User: The target is the YdhG-like domain-containing protein, from Bacteria, and the binder is a 74-residue minibinder.
Target sequence: MAENKTRPTTASVDGFVNAAENNRRRRDARVALELYESVIGLPAVMWGSVIVGFGRYAYRYASGREGVAPAAGFSPGKRNMTFYVGDEFDDAESLYTQLGKHRKSISCLYINKLDDVDLDVLREIVARDFARFRDRQ
Starting binder, the first baseline: SEEEKRERKVKEMQALLEKAADKEGPWIAQFVLTAEKRFKENPEKAIELIRKFFEGNGIDSDELIEEMKKIVKQ

Computed backbone of the complex, before any changes:
Amino acid sequence: MAENKTRPTTASVDGFVNAAENNRRRRDARVALELYESVIGLPAVMWGSVIVGFGRYAYRYASGREGVAPAAGFSPGKRNMTFYVGDEFDDAESLYTQLGKHRKSISCLYINKLDDVDLDVLREIVARDFARFRDRQ
Amino acid sequence: SEEEKRERKVKEMQALLEKAADKEGPWIAQFVLTAEKRFKENPEKAIELIRKFFEGNGIDSDELIEEMKKIVKQ
């Protein structure tokens, strides 16, 4: 079966974060890195070229296609910060309502700048989303 | 039976999503793994969530969405 192309690497997370295009994105990426390190308690690892991931899990789709993914992570991008978090935890709707300015899909949270959000709420969202994987790390 | 037809539609839409997701890497996997349940519960809502997901990530999904809508109408 084919596997996806994004995998854990030995590339420097600090190097990636420090190379962000502008001062705002670089600052936000550092804040996100510190937030994730404190909540997750696992080493940050680069997945592919743009994902800062923590932990891992294996998946297998119904088609038989399989791969591995980071259990938690974020990606500082050109348009926004992306946080790979869902909403399958108690009080998710309330937490996202309290978060501040964002856009969201099922498995991604998009924040243009961290000054727009409450970092304590973001921290709680990350913690609750990661709880699904804690016993498997 | 009608139940069998509904299950076939869900599986067909899931297969389309899995194929589209293969191009995007692992960050989409949690979304894909939960999608079959969402198709079963409310296919039109699920299709809209998929559209928003790809749109939010800057990925063109027009062809995928149209195929899924056709499957729902079968």
């Amino acid at each position: 079966m084919a596997e996806n192309k994004t995998r854990p690497t030995t590339a420097s997370v600090d190097g990636f974060v420090n190379a962000a295009e502008n001062n705002r994105r670089r600052r936000d990426a550092r804040v996100a890195l510190e937030l994730y390190e404190s909540v997750i308690g696992l080493p940050a690892v680069m997945w592919g070229s743009v994902i800062v991931g923590f932990g891992r899990y294996a998946y297998r789709y119904a088609s038989g296609r399989e791969g591995v993914a980071p259990a938690a992570g974020f990606s500082p991008g050109k348009r926004n910060m992306t946080f790979y978090v869902g909403d399958e935890f108690d009080d998710a709707e309330s937490l996202y309502t309290q978060l501040g300015k964002h856009r969201k899909s099922i498995s991604c949270l998009y924040i243009n700048k961290l000054d727009d959000v409450d970092l304590d709420v973001l921290r709680e969202i990350v913690a609750r989303d990661f709880a699904r994987f804690r016993d498997r790390q | 039976s009608e139940e069998e037809k509904r299950e076939r539609k869900v599986k067909e839409m899931q297969a389309l999503l899995e194929k589209a997701a293969d191009k995007e890497g692992p960050w989409i996997a949690q979304f894909v793994l939960t999608a079959e349940k969402r198709f079963k519960e409310n296919p039109e809502k699920a299709i809209e969530l998929i559209r928003k997901f790809f749109e939010g990530n800057g990925i063109d999904s027009d062809e995928l969405i149209e195929e899924m809508k056709k499957i729902v109408k079968q």
Every structure and every outcome discussed here is computed; none has been measured.
Trial 1 pairs two mutations in the binder, E18R on helix 1 and A29L on helix 2. What happens?

Expert: The pair is predicted to be strongly damaging, so the baseline stays as it is. In the baseline, the side chain of E18 hydrogen-bonds to the backbone of the target's A62 and S63 and to the S63 side chain, and it packs against Y61. A29 sits against the target's Y59 and Y61. With both changed, the model no longer places the binder confidently. Arginine reverses the charge at 18 and probably can't replace glutamate's hydrogen bonds, but A29L may share the blame.

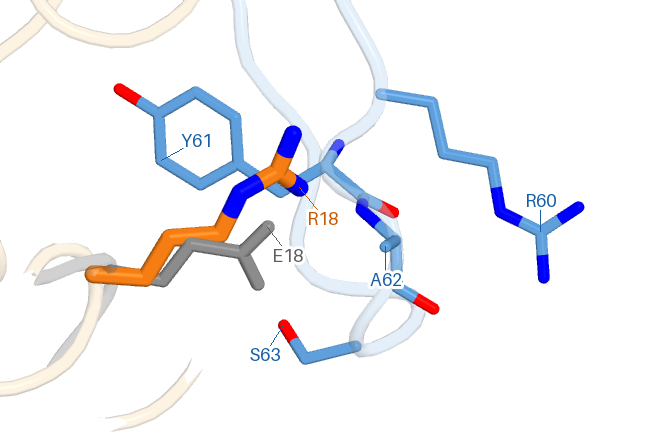
Close-up of E18R beside the target's R60, Y61, A62 and S63, with the old side chain gray, the new one orange and the target blue. Here and below, any dashes link polar atoms that lie close in one sampled model; some don't hold up in repeat predictions, and the text doesn't count them.

User: Trial 2 combines F31P on helix 2 with L49E on helix 3. Does the prediction favor it?

Expert: Yes, it comes out ahead and becomes the new baseline. F31 and L49 both pack against the target's I106. P31 keeps that contact and adds S107, while E49 makes only slight contact with S105 and I106. Nearby, T34 now reaches I106 as well. Proline's compact, nonpolar ring plausibly suits this patch, though the contacts don't show which mutation helps.

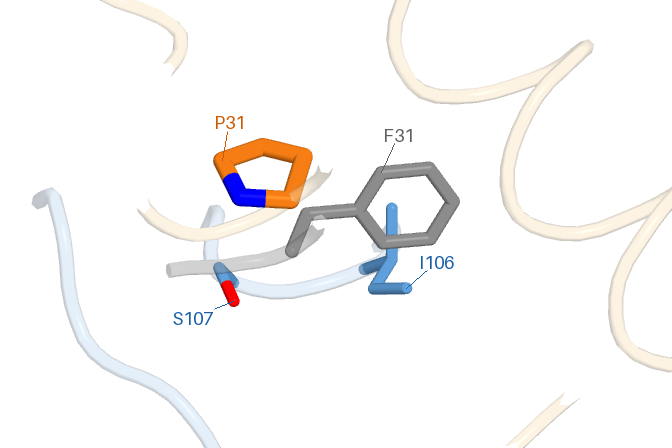
Close-up of F31P beside the target's I106 and S107.

User: In trial 3, two neighbors on helix 2 change: V32L and L33Y. What is the outcome?

Expert: This one falls far behind in the prediction, and the baseline is kept. V32 packs on the target's Y61, and L33 on Y59 and Y61. The double mutant has no confidently modelled pose, so there are no new contacts to read. Both new side chains are larger, and crowding against those tyrosines is a possible cause; the trial can't say which one matters more.

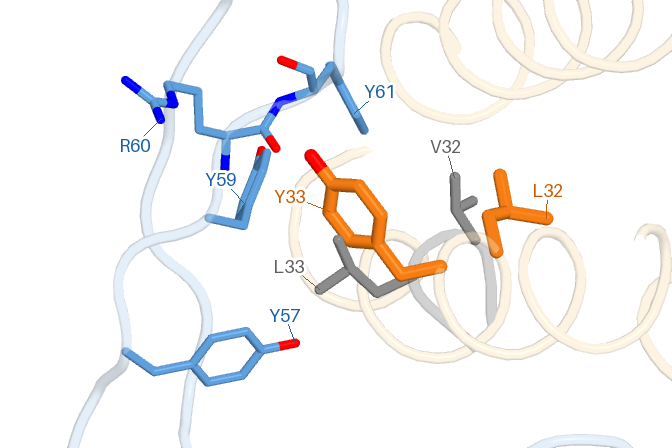
Close-up of V32L and L33Y beside the target's Y57, Y59, R60 and Y61.

User: Trial 4 tries D22K on helix 1, again with V32L. Is that tolerated?

Expert: No, it is predicted to be severely damaging, and the baseline holds. D22 forms a salt bridge with the target's R65. K22 still lies against R65, but now two positive charges face each other, a likely source of repulsion. L32 has no steady contact with the target, where V32 packs on Y61. E18 also loses its hydrogen bond to the A62 backbone. Either mutation could contribute.

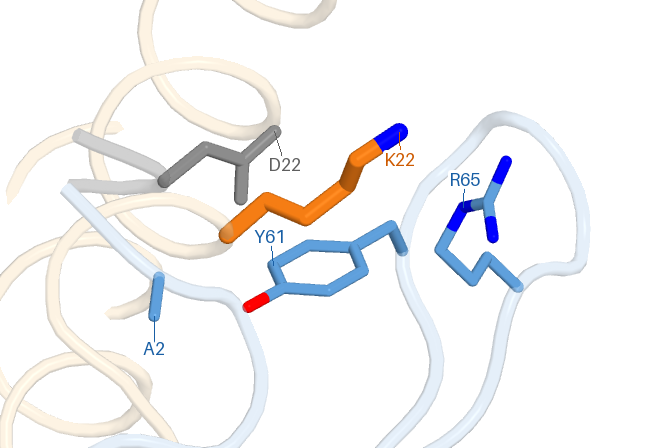
Close-up of D22K beside the target's A2, Y61 and R65.

User: Trial 5 returns to two positions already changed, with P31K on helix 2 and E49I on helix 3. Better or worse?

Expert: Worse, so P31 and E49 stay. K31 still packs on the target's I106 but gives up S107, and I49 only grazes I106. T34 loses its I106 contact too, while E36 gains a hydrogen bond to the A62 backbone. A long, charged lysine is probably a poorer match than proline for nonpolar I106, although the effect of E49I isn't separated.

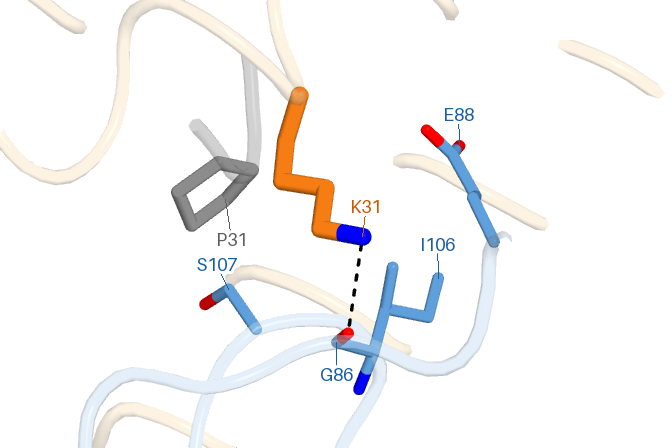
Close-up of P31K beside the target's G86, E88, I106 and S107.

User: What about trial 6, which has Q30A on helix 2 and E49Q on helix 3?

Expert: The modelled interaction gets weaker, and the baseline is unchanged. Q30 hydrogen-bonds to the target's Y57 and R132; A30 just brushes Y57 and S107. Q49 does pack on I106, but W27 loses contact with T6 and I51. Alanine's short, nonpolar side chain can't make Q30's hydrogen bonds, which plausibly accounts for part of the loss.

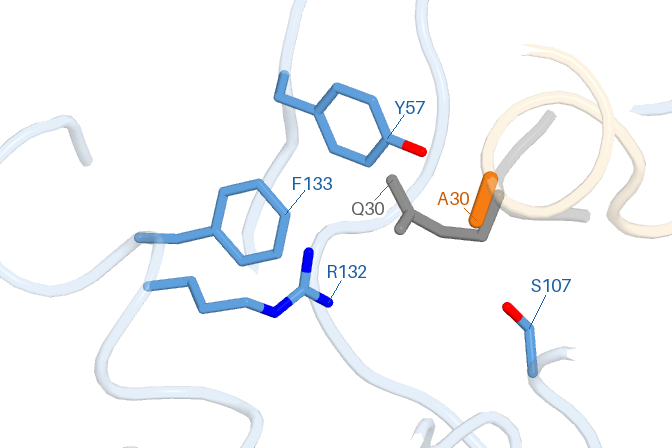
Close-up of Q30A beside the target's Y57, S107, R132 and F133.

User: Trial 7 puts nonpolar side chains at two sites: E18V on helix 1 and N57F on helix 3. How does it rank?

Expert: Far behind the baseline, which therefore stands. E18 holds A62 and S63 of the target through hydrogen bonds, while N57 lies only lightly against Y84, C108 and Y110. The mutant has no reliable modelled pose. Valine can't form the hydrogen bonds of E18's side chain, a likely part of the problem, but N57F is not tested alone.

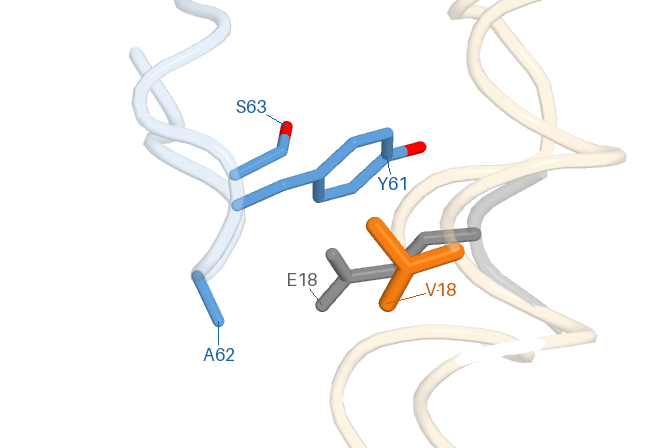
Close-up of E18V beside the target's Y61, A62 and S63.

User: And trial 8, with E18G on helix 1 and L33D on helix 2?

Expert: It is predicted to be highly damaging, and neither mutation is carried forward. G18 retains only a slight touch on the target's Y61. D33 gives up L33's packing on Y59 and Y61 for a hydrogen bond to Y57, and Q30 loses its own bond to that same Y57. A short, charged aspartate probably covers the tyrosines poorly, while glycine has no side chain to bond with; the two effects can't be divided.

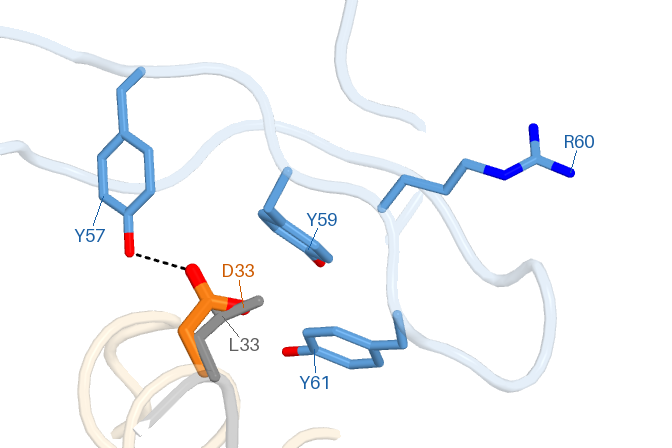
Close-up of L33D beside the target's Y57, Y59, R60 and Y61.

User: In trial 9, W27V and Q30L both fall on helix 2. What does the prediction say?

Expert: The pair comes out behind, leaving the baseline in place. W27 packs on the target's T6, I51 and Y84, whereas V27 barely reaches T6. L30 packs on S107 and R132 and has a backbone hydrogen bond to Y57, but the side-chain bonds of Q30 are gone. Valine is much smaller than tryptophan and probably leaves part of this surface uncovered.

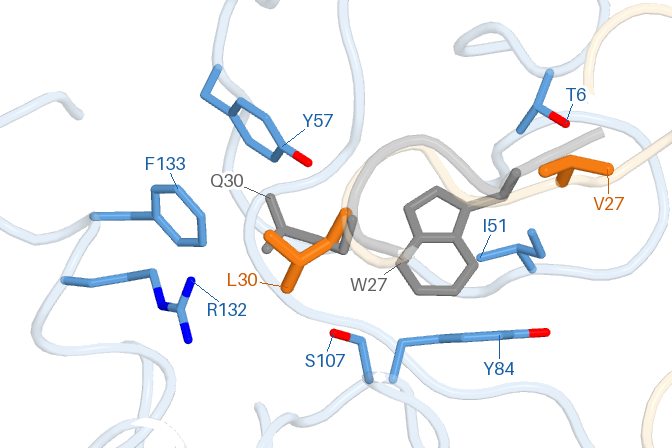
Close-up of W27V and Q30L beside the target's T6, I51, Y57, Y84, S107, R132 and F133.

User: Trial 10 has Q30T and L33I, both on helix 2. Does either direction win?

Expert: Neither: the pair is predicted to be tolerated, with essentially no change, and the baseline is retained. T30 still hydrogen-bonds to the target's Y57 and packs on S107, though it loses R132. I33 keeps L33's packing on Y59 and Y61. Similar polarity at 30 and similar size at 33 plausibly explain the even result.

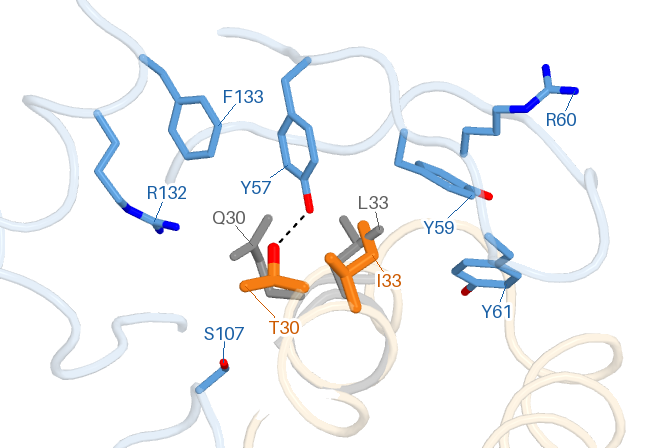
Close-up of Q30T and L33I beside the target's Y57, Y59, R60, Y61, S107, R132 and F133.

User: Trial 11 joins E18L on helix 1 to E49D on helix 3. Where does it land?

Expert: Behind the baseline, which stays. L18 packs on the target's Y61 and S63 but has none of E18's hydrogen bonds. D49 gains packing on I106, yet W27 loses T6 and T34 loses I106. Leucine offers contact without polarity, which is probably not enough beside A62 and S63. The share owed to E49D is unknown.

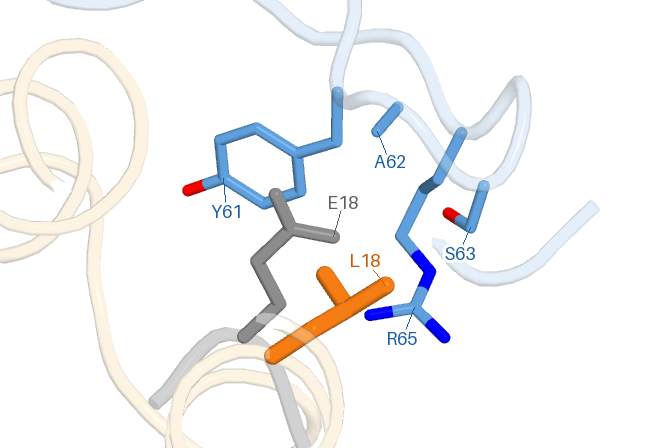
Close-up of E18L beside the target's Y61, A62, S63 and R65.

User: Trial 12 tests V32Q on helix 2 and K52R on helix 3. Is this pair accepted?

Expert: No, it drops far below the baseline in the prediction. V32 packs on the target's Y61, while K52 makes only light contact with K104, S105 and Y110. The mutant's pose can't be modelled confidently. Swapping nonpolar valine for polar glutamine against Y61 is the likelier trouble, since K52R keeps the charge, but that remains an inference.

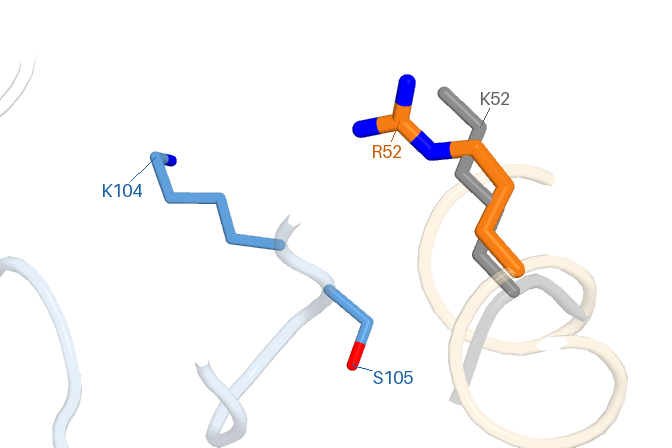
Close-up of K52R beside the target's K104 and S105.

User: Trial 13 makes the mutations D22E on helix 1 and Q30Y on helix 2. What follows?

Expert: The prediction is unfavorable, so D22 and Q30 remain. E22 preserves both the packing and the salt bridge with the target's R65. Y30 hydrogen-bonds to E88 and packs on S107 and R132, but the bonds from Q30 to Y57 and R132 disappear. Because E22 keeps its contacts, the bulky tyrosine is the more probable weak point.

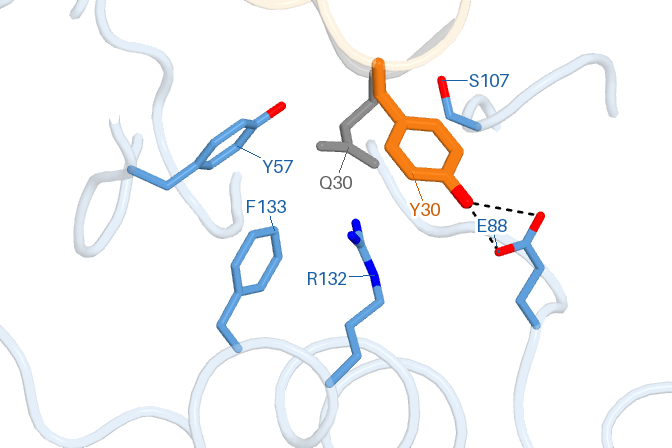
Close-up of Q30Y beside the target's Y57, E88, S107, R132 and F133.

User: In trial 14, E24Q in the loop before helix 2 accompanies Q30R on helix 2. Help or harm?

Expert: Help: the pair is predicted to be advantageous and sets a new baseline. R30 forms a salt bridge with the target's D129, hydrogen-bonds to the A71 backbone and packs on S107 and F133, while its own backbone bonds to Y57. It does sit near the like-charged R132. Q24 only skims K5 and T6. The opposite charge of D129 is a plausible reason for the gain, with E24Q's part unresolved.

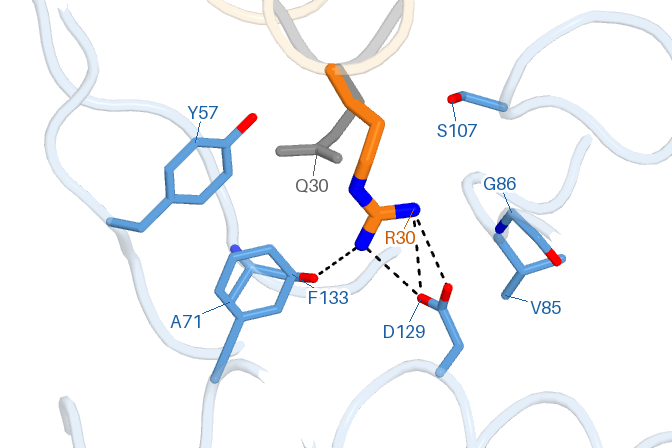
Close-up of Q30R beside the target's Y57, A71, V85, G86, S107, D129 and F133.

User: Trial 15 changes T34I on helix 2 and F53L on helix 3. How does it compare?

Expert: It ranks ahead, and both mutations enter the baseline. I34 keeps T34's packing on the target's I106, now with a more nonpolar side chain. L53 packs on S105, where F53 had touched I106 and C108. Elsewhere P26 gains W47, I51 and P70, while D22 loses its packing on R65. Better nonpolar matching at I106 may help, but the contacts don't settle which mutation counts.

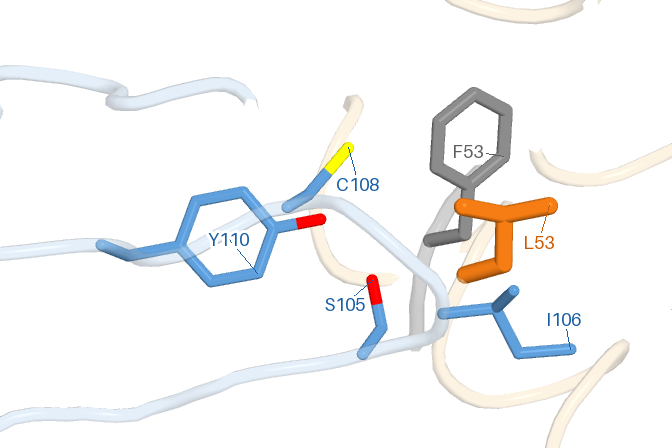
Close-up of F53L beside the target's S105, I106, C108 and Y110.

User: Trial 16 combines G25A, in the loop before helix 2, with K52R on helix 3. What is predicted?

Expert: A weaker interaction, so the baseline doesn't move. G25 barely meets the target's K5; A25 barely meets T6 and I51. R52 adds faint contact with K104 and Y110 to that with S105. D22 and L53 even gain packing, so the contacts don't explain the loss.

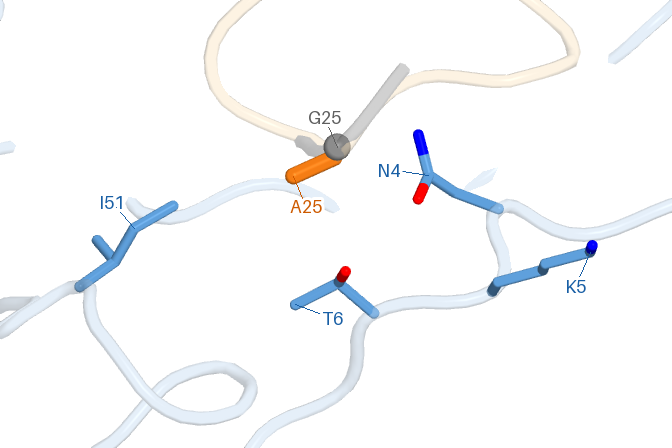
Close-up of G25A beside the target's N4, K5, T6 and I51.

User: Trial 17 brings D22E on helix 1 together with L33Q on helix 2. What is the result?

Expert: The pair comes out ahead and replaces the baseline. E22 keeps the salt bridge with the target's R65. Q33 keeps L33's packing on Y59 and Y61 and adds a hydrogen bond to the R60 backbone. E36 also gains one to the A62 backbone. Glutamine probably works here because it offers both reach and polarity, though D22E may contribute.

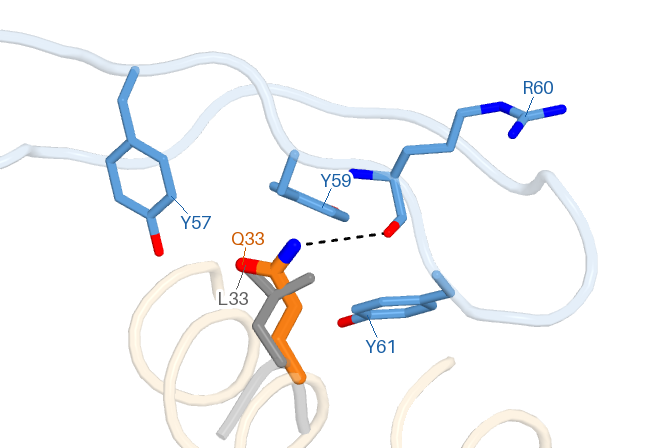
Close-up of L33Q beside the target's Y57, Y59, R60 and Y61.

User: Which design is best overall?

Expert: The one from trial 17, which is predicted to be far better than the starting design and has a confidently modelled interface.
Best design: SEEEKRERKVKEMQALLEKAAEKQGPWIARPVQIAEKRFKENPEKAIEEIRKLFEGNGIDSDELIEEMKKIVKQ

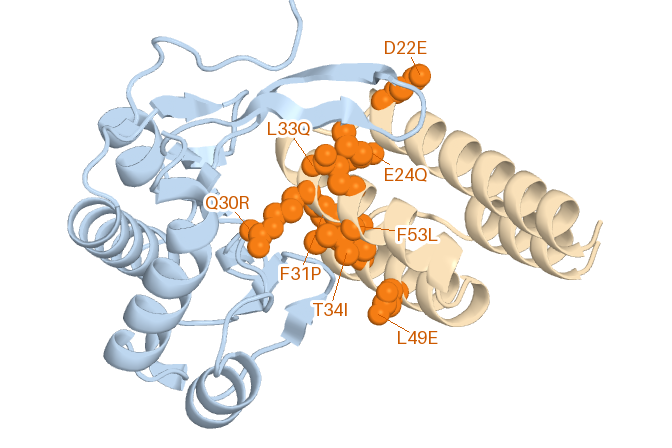
The whole final complex, with the target pale blue, the binder pale orange and the side chains that differ from the start shown as orange spheres.

User: So what does this target want from a binder?

Expert: The predictions favor an acidic helix 1. Keep glutamate at 18, where its side chain bonds to A62 and S63 of the target; arginine, valine, glycine and leucine all come in losing pairs. Keep a negative charge at 22 to meet R65, and avoid lysine.

On helix 2, position 30 favors a long side chain that can bond with its surroundings, and arginine, near D129, does best. Threonine is tolerated, while alanine, leucine and tyrosine fall behind. Position 33 needs to cover Y59 and Y61: glutamine appears in a winning pair, isoleucine is neutral, and tyrosine and aspartate appear in poor ones. Valine at 32 is safest against Y61, and tryptophan at 27 seems worth keeping for its broad surface.

Around I106, the favored design has proline at 31 and isoleucine at 34. Glutamate at 49 outlasts isoleucine, glutamine and aspartate, though its contacts don't show why. Leucine at 53 is carried by a winning pair. Most mutations are tested in pairs, so these preferences are guides, not isolated effects.